# Editing a nanobody against a bacterial oxidoreductase domain

The surface that this nanobody covered in the models was a patchwork of strands, loops and a little helix. It belonged to a bacterial molybdenum cofactor oxidoreductase dimerisation domain-containing protein.

Target sequence: MHIATAWQVKSLITQPESSLEFSTGTPINVRGHAWAGENQIDKVMVSTDFGLQWQETRLIPPSNRYAWFHWEIELTLVNKGYYEIWARASDNTGAAQPFSQPWNPKGYLGNIIHRVPISIVT

Starting nanobody: QVQLVESGGGSVQAGGSLRLSCAASGTISSFYPVGWFRQAPGKEREGVAALRVSIGATYYADSVKGRFTVSLDNAKNTVYLQMNSLKPEDTALYYCAAEDKKSAYAGTQGAYTYWGQGTQVTVSA

The predicted pose of the binder on its target:
């Protein structure tokens, strides 16, 4: 059996660039793209705490159903240290699931993680 | 390829302490975090704590900061969650989750592929 469309649901972080440094409390504009092949994007979520908590981004729908979704969120980090911005998209045919839900063939489509390292240095 | 087994749950009065253990069989990744999650009845699962082994970083949900501590014993291949000053709101089924070493290959899997069955923590007022 092929993994049908498992690799087509994606989210990509286009800003910030990898390994940038920021000051504590400085707003960080995080932007990116998402698409789900022939399906529609439902949400793009971001995490800065290694997937413990996720924040919903603002989606900017494309002018037609086959173009990229754009998304954005403003983040503020108050503690110095190393961080990774993680992004995860889900589509309109099956939500990504907590561990307690039944197995779903489309669940593989909702688990694509893009990660961008950044540092808070002051 | 990784099996995770939680233990150490139980009932305790508010203000008490418990230490949860997550014993891993197989080799877990040091590049992906090991995490603790919880789910209370009628609520969505939420992340509680994470440990990124390769850099020694720890992260905590705001609701548990200062009360919970995550740690690793490499010799026993076991992750712990020390829970102090427990509140009734901490009542939940607690799970650990991790990624295996081979799954650290970029672009193929998420950070929390393997999950335990959970251990119940009940905090009475």
């Amino acid at each position: 059996m092929h993994i049908a469309t498992a690799w087509q649901v994606k989210s990509l972080i286009t800003q910030p660039e990898s390994s940038l440094e920021f000051s504590t409390g400085t707003p960080i504009n995080v932007r990116g793209h998402a698409w789900a092949g022939e399906n529609q994007i439902d949400k793009v979520m971001v995490s800065t705490d290694f997937g413990l908590q996720w924040q919903e981004t603002r989606l900017i729908p494309p002018s037609n159903r086959y173009a990229w979704f754009h998304w954005e969120i403003e983040l503020t980090l108050v503690n110095k240290g190393y961080y990774e911005i993680w992004a995860r998209a889900s589509d309109n045919t099956g939500a990504a699931q907590p561990f307690s839900q039944p197995w779903n063939p489309k669940g593989y489509l909702g688990n694509i993680i893009h990660r961008v390292p950044i540092s808070i240095v002051t | 390829q990784v099996q995770l087994v939680e233990s150490g749950g139980g009932s305790v009065q508010a203000g008490g302490s418990l230490r949860l253990s997550c014993a891993a069989s197989g080799t877990i990744s040091s590049f992906y975090p090991v995490g603790w999650f919880r789910q209370a009845p009628g609520k969505e699962r939420e992340g509680v704590a994470a440990l990124r082994v390769s850099i020694g970083a720890t992260y905590y949900a705001d609701s548990v900061k200062g009360r919970f501590t995550v740690s690793l014993d490499n010799a026993k291949n076991t992750v712990y969650l020390q829970m102090n000053s427990l509140k009734p709101e901490d009542t939940a089924l607690y799970y650990c989750a991790a990624e295996d070493k081979k799954s650290a290959y970029a672009g193929t899997q998420g950070a929390y592929t393997y999950w335990g069955q959970g251990t119940q923590v009940t905090v009475s007022a």

Binding was never measured; every structure and outcome here came from computation. Each mutant was made from and compared with the working design, the best one so far. Numbering runs sequentially along each chain, without an antibody scheme, and all edited residues belong to the nanobody.

## The three CDR loops

The first edit was A50F in CDR2. The starting nanobody had no reliable placement on the target, so the alanine's partners were unknown. The edit was predicted to weaken binding. The mutant could not be placed either, leaving no contacts to explain the cost of the ring.

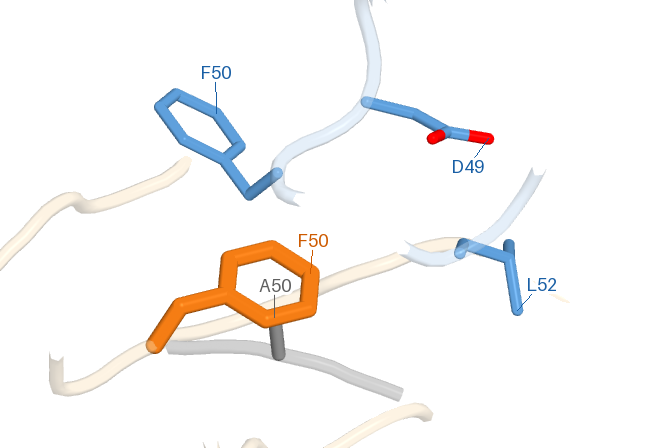
A50F near target D49, F50 and L52, with the old side chain gray, the new one orange and target residues blue. Throughout, dashed lines are the polar contacts of just the one model drawn; the text counts only contacts that most of the models share.

A50N/A111R replaced two alanines, both without known partners, with an amide in CDR2 and a positive charge in CDR3. The pair was computed to be unfavorable. Its position remained uncertain, and neither edit could be singled out.

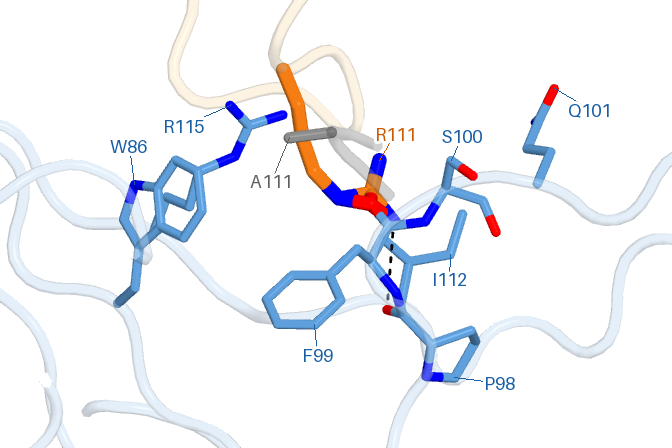
A111R with target W86, F99 and R115.

P33E/R52Y put an acid in CDR1 and traded a CDR2 arginine for an aromatic ring, again at sites with undefined contacts. Predicted binding diminished. No dependable complex emerged to show why.

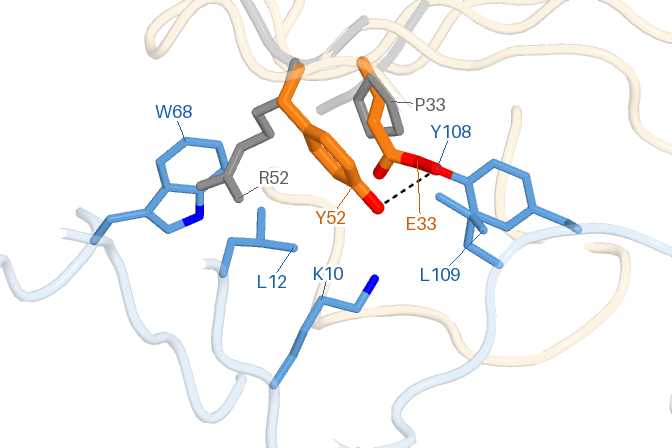
P33E/R52Y near target K10, W68 and Y108, with the old binder laid onto the new pose.

Y32V shortened a CDR1 tyrosine whose partners were likewise unknown. It was predicted to strengthen binding and became the working design. The nanobody could now be placed, but V32 made no consistent target contact, so the gain had no direct explanation.

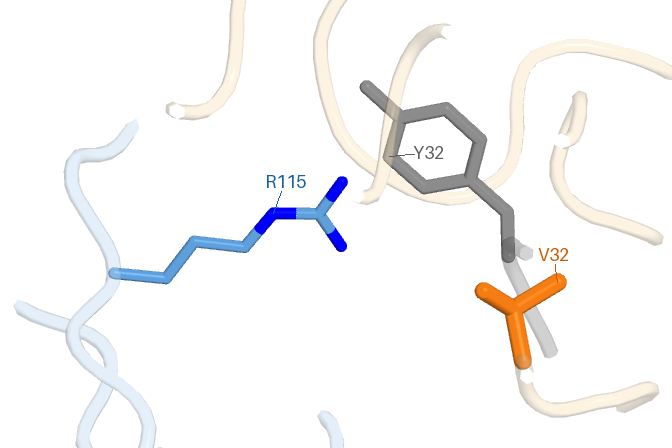
Y32V beside target R115.

## CDR3 and the patch around target F99

S103N changed a CDR3 serine that had no regular partner on the target. The edit was computed to be unfavorable. Placement became uncertain again, perhaps because the serine had helped shape the loop.

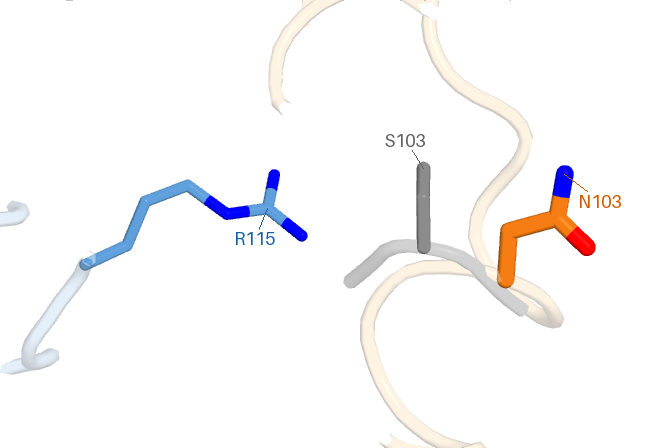
S103N beside target R115.

G110K added a long, charged side chain where glycine had grazed target F99, I112 and R115. Binding was predicted to weaken sharply, and the complex was no longer well defined. Lysine probably lacked room, and target R115 may also have repelled it.

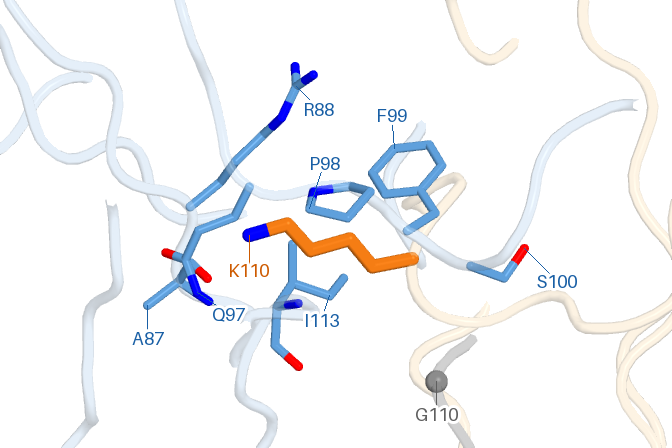
G110K laid onto the earlier pose, near target P98, F99 and I113.

Y112R replaced a tyrosine that lay against target W86 and F99 and hydrogen-bonded to the backbone of target F50, while its own backbone bonded to target S100. This was predicted to diminish binding. The mutant had no reliable placement, plausibly because arginine could not reproduce both the aromatic packing and the hydroxyl's bond.

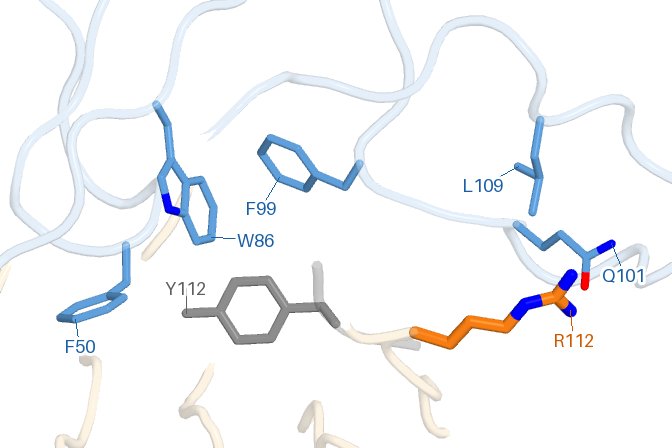
Y112R laid onto the earlier pose, near target F50, W86 and F99.

S103L tried a hydrophobic side chain at the serine that lacked a steady partner. Predicted binding weakened, and the pose was uncertain. Since polar and nonpolar replacements both lost, serine's small size or hydroxyl may have mattered within the loop.

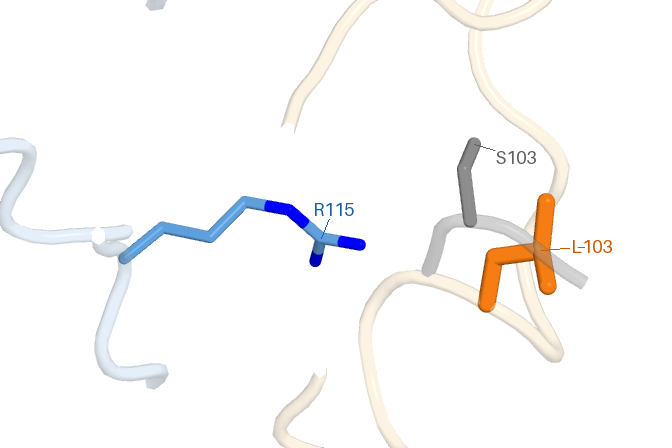
S103L beside target R115.

T108V/Q109R altered neighbors that both brushed target I112, with Q109 also skimming target S100. The pair was predicted to boost binding and was carried forward. V108 had no consistent contact, and R109 still only brushed I112. Elsewhere, nanobody R52 gained a hydrogen bond to target Y82, nanobody I55 settled against the same ring, and framework A61 met target Q53. The benefit may therefore have come from reseating the nanobody, though the two edits' shares could not be separated.

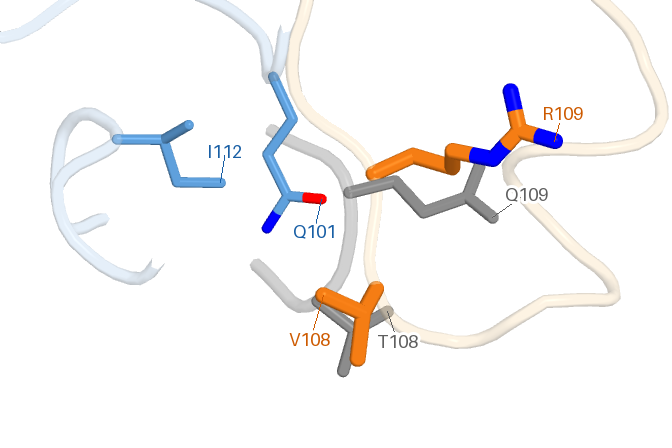
T108V/Q109R with target Q101 and I112.

## CDR1 and target F50

V32Y restored the original tyrosine where valine now lightly touched target R115. It was computed to be favorable and joined the working design. Y32 rested against target F50 and E84 and hydrogen-bonded to target Y82 and E84. Nanobody E99 gained a salt bridge to target R115 and nanobody T113 met target S100, although the bond from nanobody R52 to Y82 disappeared.

The preference at position 32 had thus reversed once T108V/Q109R was present. Those edits probably positioned the nanobody so that tyrosine could use both its ring and its hydroxyl, an example of a residue's value depending on its background.

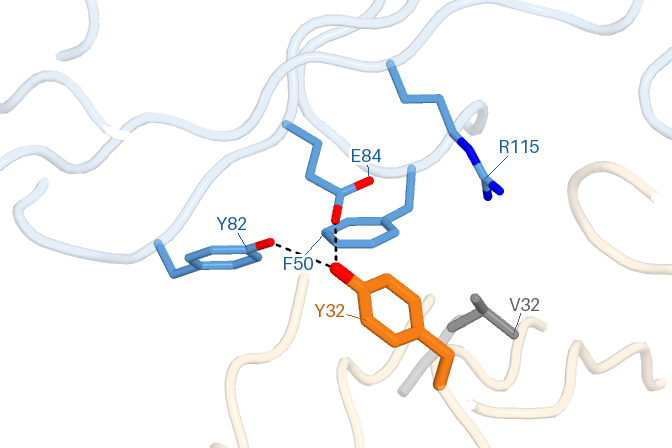
V32Y with target F50, Y82, E84 and R115.

P33A replaced a proline that leaned on target F50. The edit was predicted to weaken binding. Alanine kept that contact and framework F37 reached target L52, but nanobody Y32 lost its bond to target Y82, and framework A61 and D62 let go of target Q53. Removing proline's constraint may have shifted the wider interface.

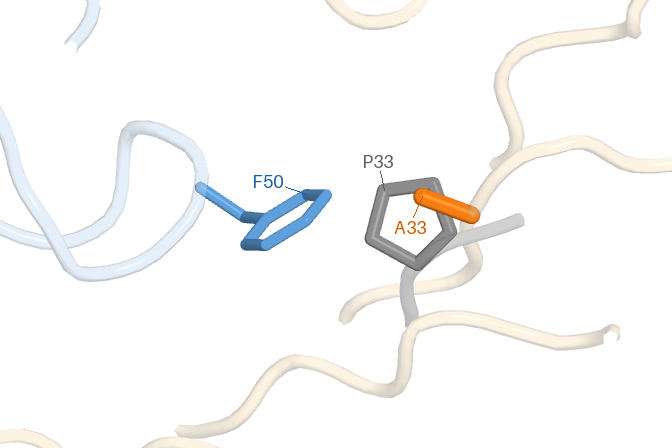
P33A beside target F50.

## CDR3 against target W86 and R115

A111S added a hydroxyl to an alanine that nestled against target W86 and R115 and shared a backbone hydrogen bond with target F99. The result was computed to be unfavorable. Serine bonded to the F99 backbone but lost the packing. Framework F37 gained contact with target L52, while nanobody Y32, R109 and T113 lost links to target Y82, Q101 and S100, respectively. A plain methyl group seemed better suited to the tryptophan's surface.

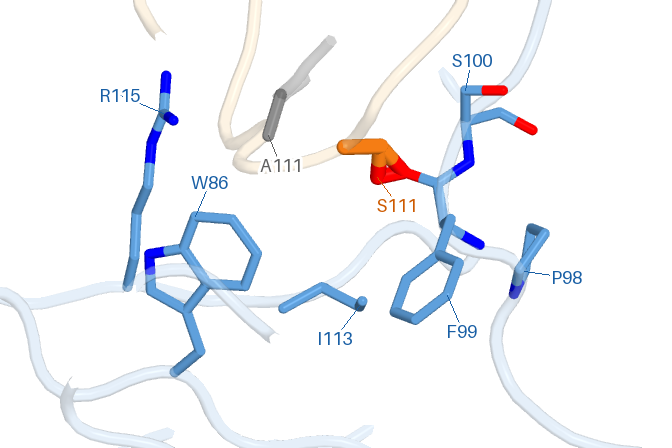
A111S with target W86, F99 and R115.

E99W/Y112I replaced both the glutamate paired with target R115 and the tyrosine that engaged target F50, W86 and F99. Predicted binding diminished greatly, and no trustworthy pose remained. Tryptophan could not form the salt bridge, and isoleucine had neither ring nor hydroxyl, so either edit or both could have been responsible.

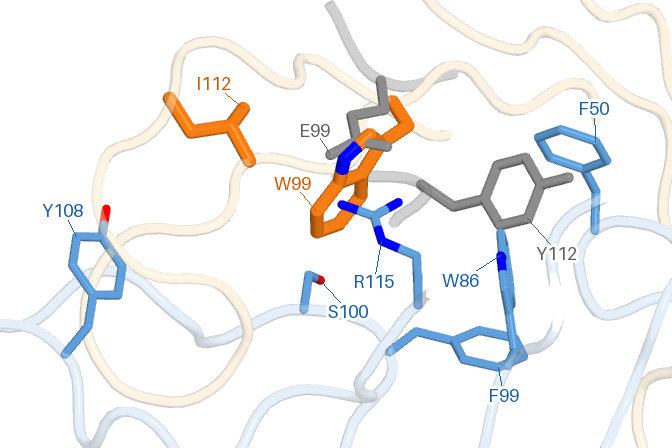
E99W/Y112I laid onto the earlier pose, near target F50, W86, F99 and R115.

G107L/G110S gave side chains to two glycines. Both had grazed target I112, and G110 also lay close to target F99, S100 and R115. The pair was computed to be strongly unfavorable, with no reliable placement. Together with G110K, this suggested tight space or a backbone shape requiring glycine, although G107L could also have caused the loss.

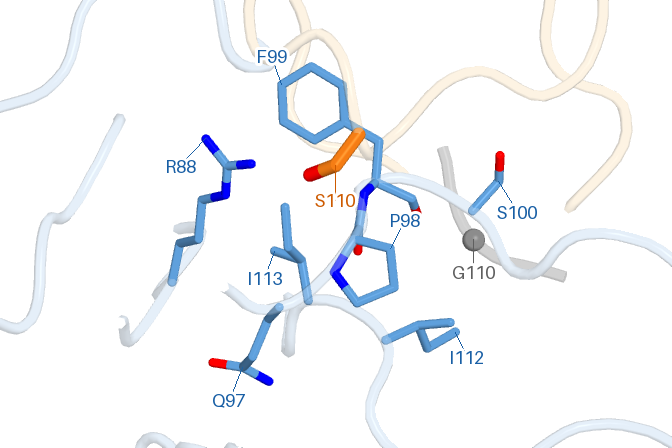
G110S laid onto the earlier pose, near target F99, S100 and I112.

## CDR1 and neighboring CDR2

P33A/G56R combined the earlier edit of the proline on target F50 with a change at a CDR2 glycine that had no steady partner. It was predicted to strengthen binding, and both edits were kept. A33 still lay against F50, R56 made no consistent contact, and nanobody R109 and T113 lost their links to target Q101 and S100. Because P33A alone had lost on the same background, G56R appeared to supply the benefit, by itself or in concert with alanine. The contacts did not explain how.

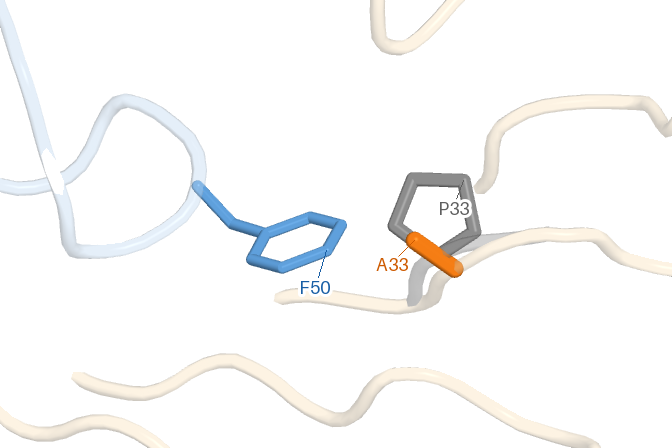
P33A beside target F50, with the old binder laid onto the new pose.

F31L/A33V changed a phenylalanine without regular target contacts and enlarged the alanine on target F50. Binding was predicted to diminish. L31 found no steady partner, and V33 stayed on F50. Nanobody Y59 gained packing with target Y82 and the backbone of nanobody A104 bonded to target R115, but the E99 salt bridge disappeared. That loss may have outweighed the gains, though it could not be traced to either edit.

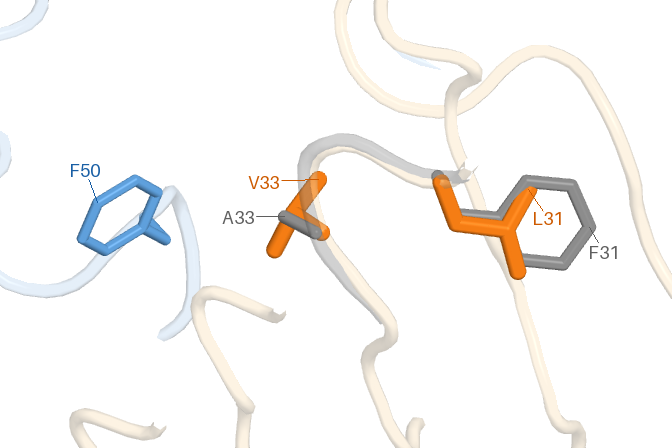
F31L/A33V near target F50, with the old binder laid onto the new pose.

A33Y placed a large ring where alanine touched target F50. It was predicted to weaken binding substantially. Y33 lay against target F50, E84 and W86 and hydrogen-bonded to E84, yet nanobody Y32 lost its packing against F50 and E84, and the E99 salt bridge broke. The new tyrosine apparently won its contacts by displacing a better-placed neighbor.

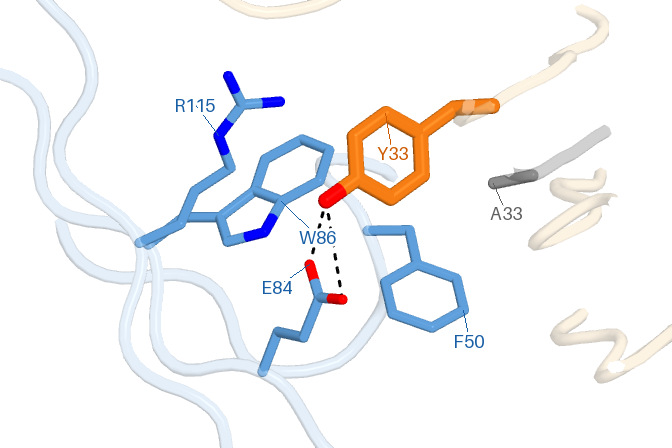
A33Y with target F50, E84, W86 and R115.

## The whole interface

The best design carried P33A/G56R/T108V/Q109R. It was predicted to bind far better than the starting nanobody, and its interface was modelled with confidence.

Final sequence: QVQLVESGGGSVQAGGSLRLSCAASGTISSFYAVGWFRQAPGKEREGVAALRVSIRATYYADSVKGRFTVSLDNAKNTVYLQMNSLKPEDTALYYCAAEDKKSAYAGVRGAYTYWGQGTQVTVSA

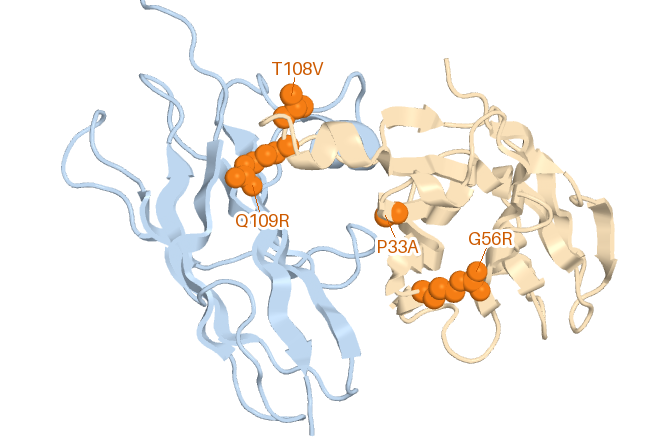
The final complex, with the target pale blue, the nanobody pale orange and side chains that differ from the start as orange spheres.

The predictions favored a binder that covered the target's aromatic residues and added a few well-placed polar bonds. Nanobody Y32 packed against target F50 and bonded to target E84, nanobody Y112 lay on target W86 and bonded to the F50 backbone, and acidic nanobody E99 paired with target R115. In CDR2, R52, I55 and Y59 gathered around target F50 and Y82. Nanobody F37 and A50 covered target L52, while framework A61 and D62 held target Q53.

Around these anchors, the predictions favored small nanobody residues: alanine or proline at 33, serine at 103, glycine at 110 and possibly 107, and alanine at 111. R56 and the V108/R109 pair helped despite little direct contact. The changes to avoid were added bulk at 33 or 110, a polar group at 111, loss of the tyrosine at 112, and probably anything that cost E99 its salt bridge.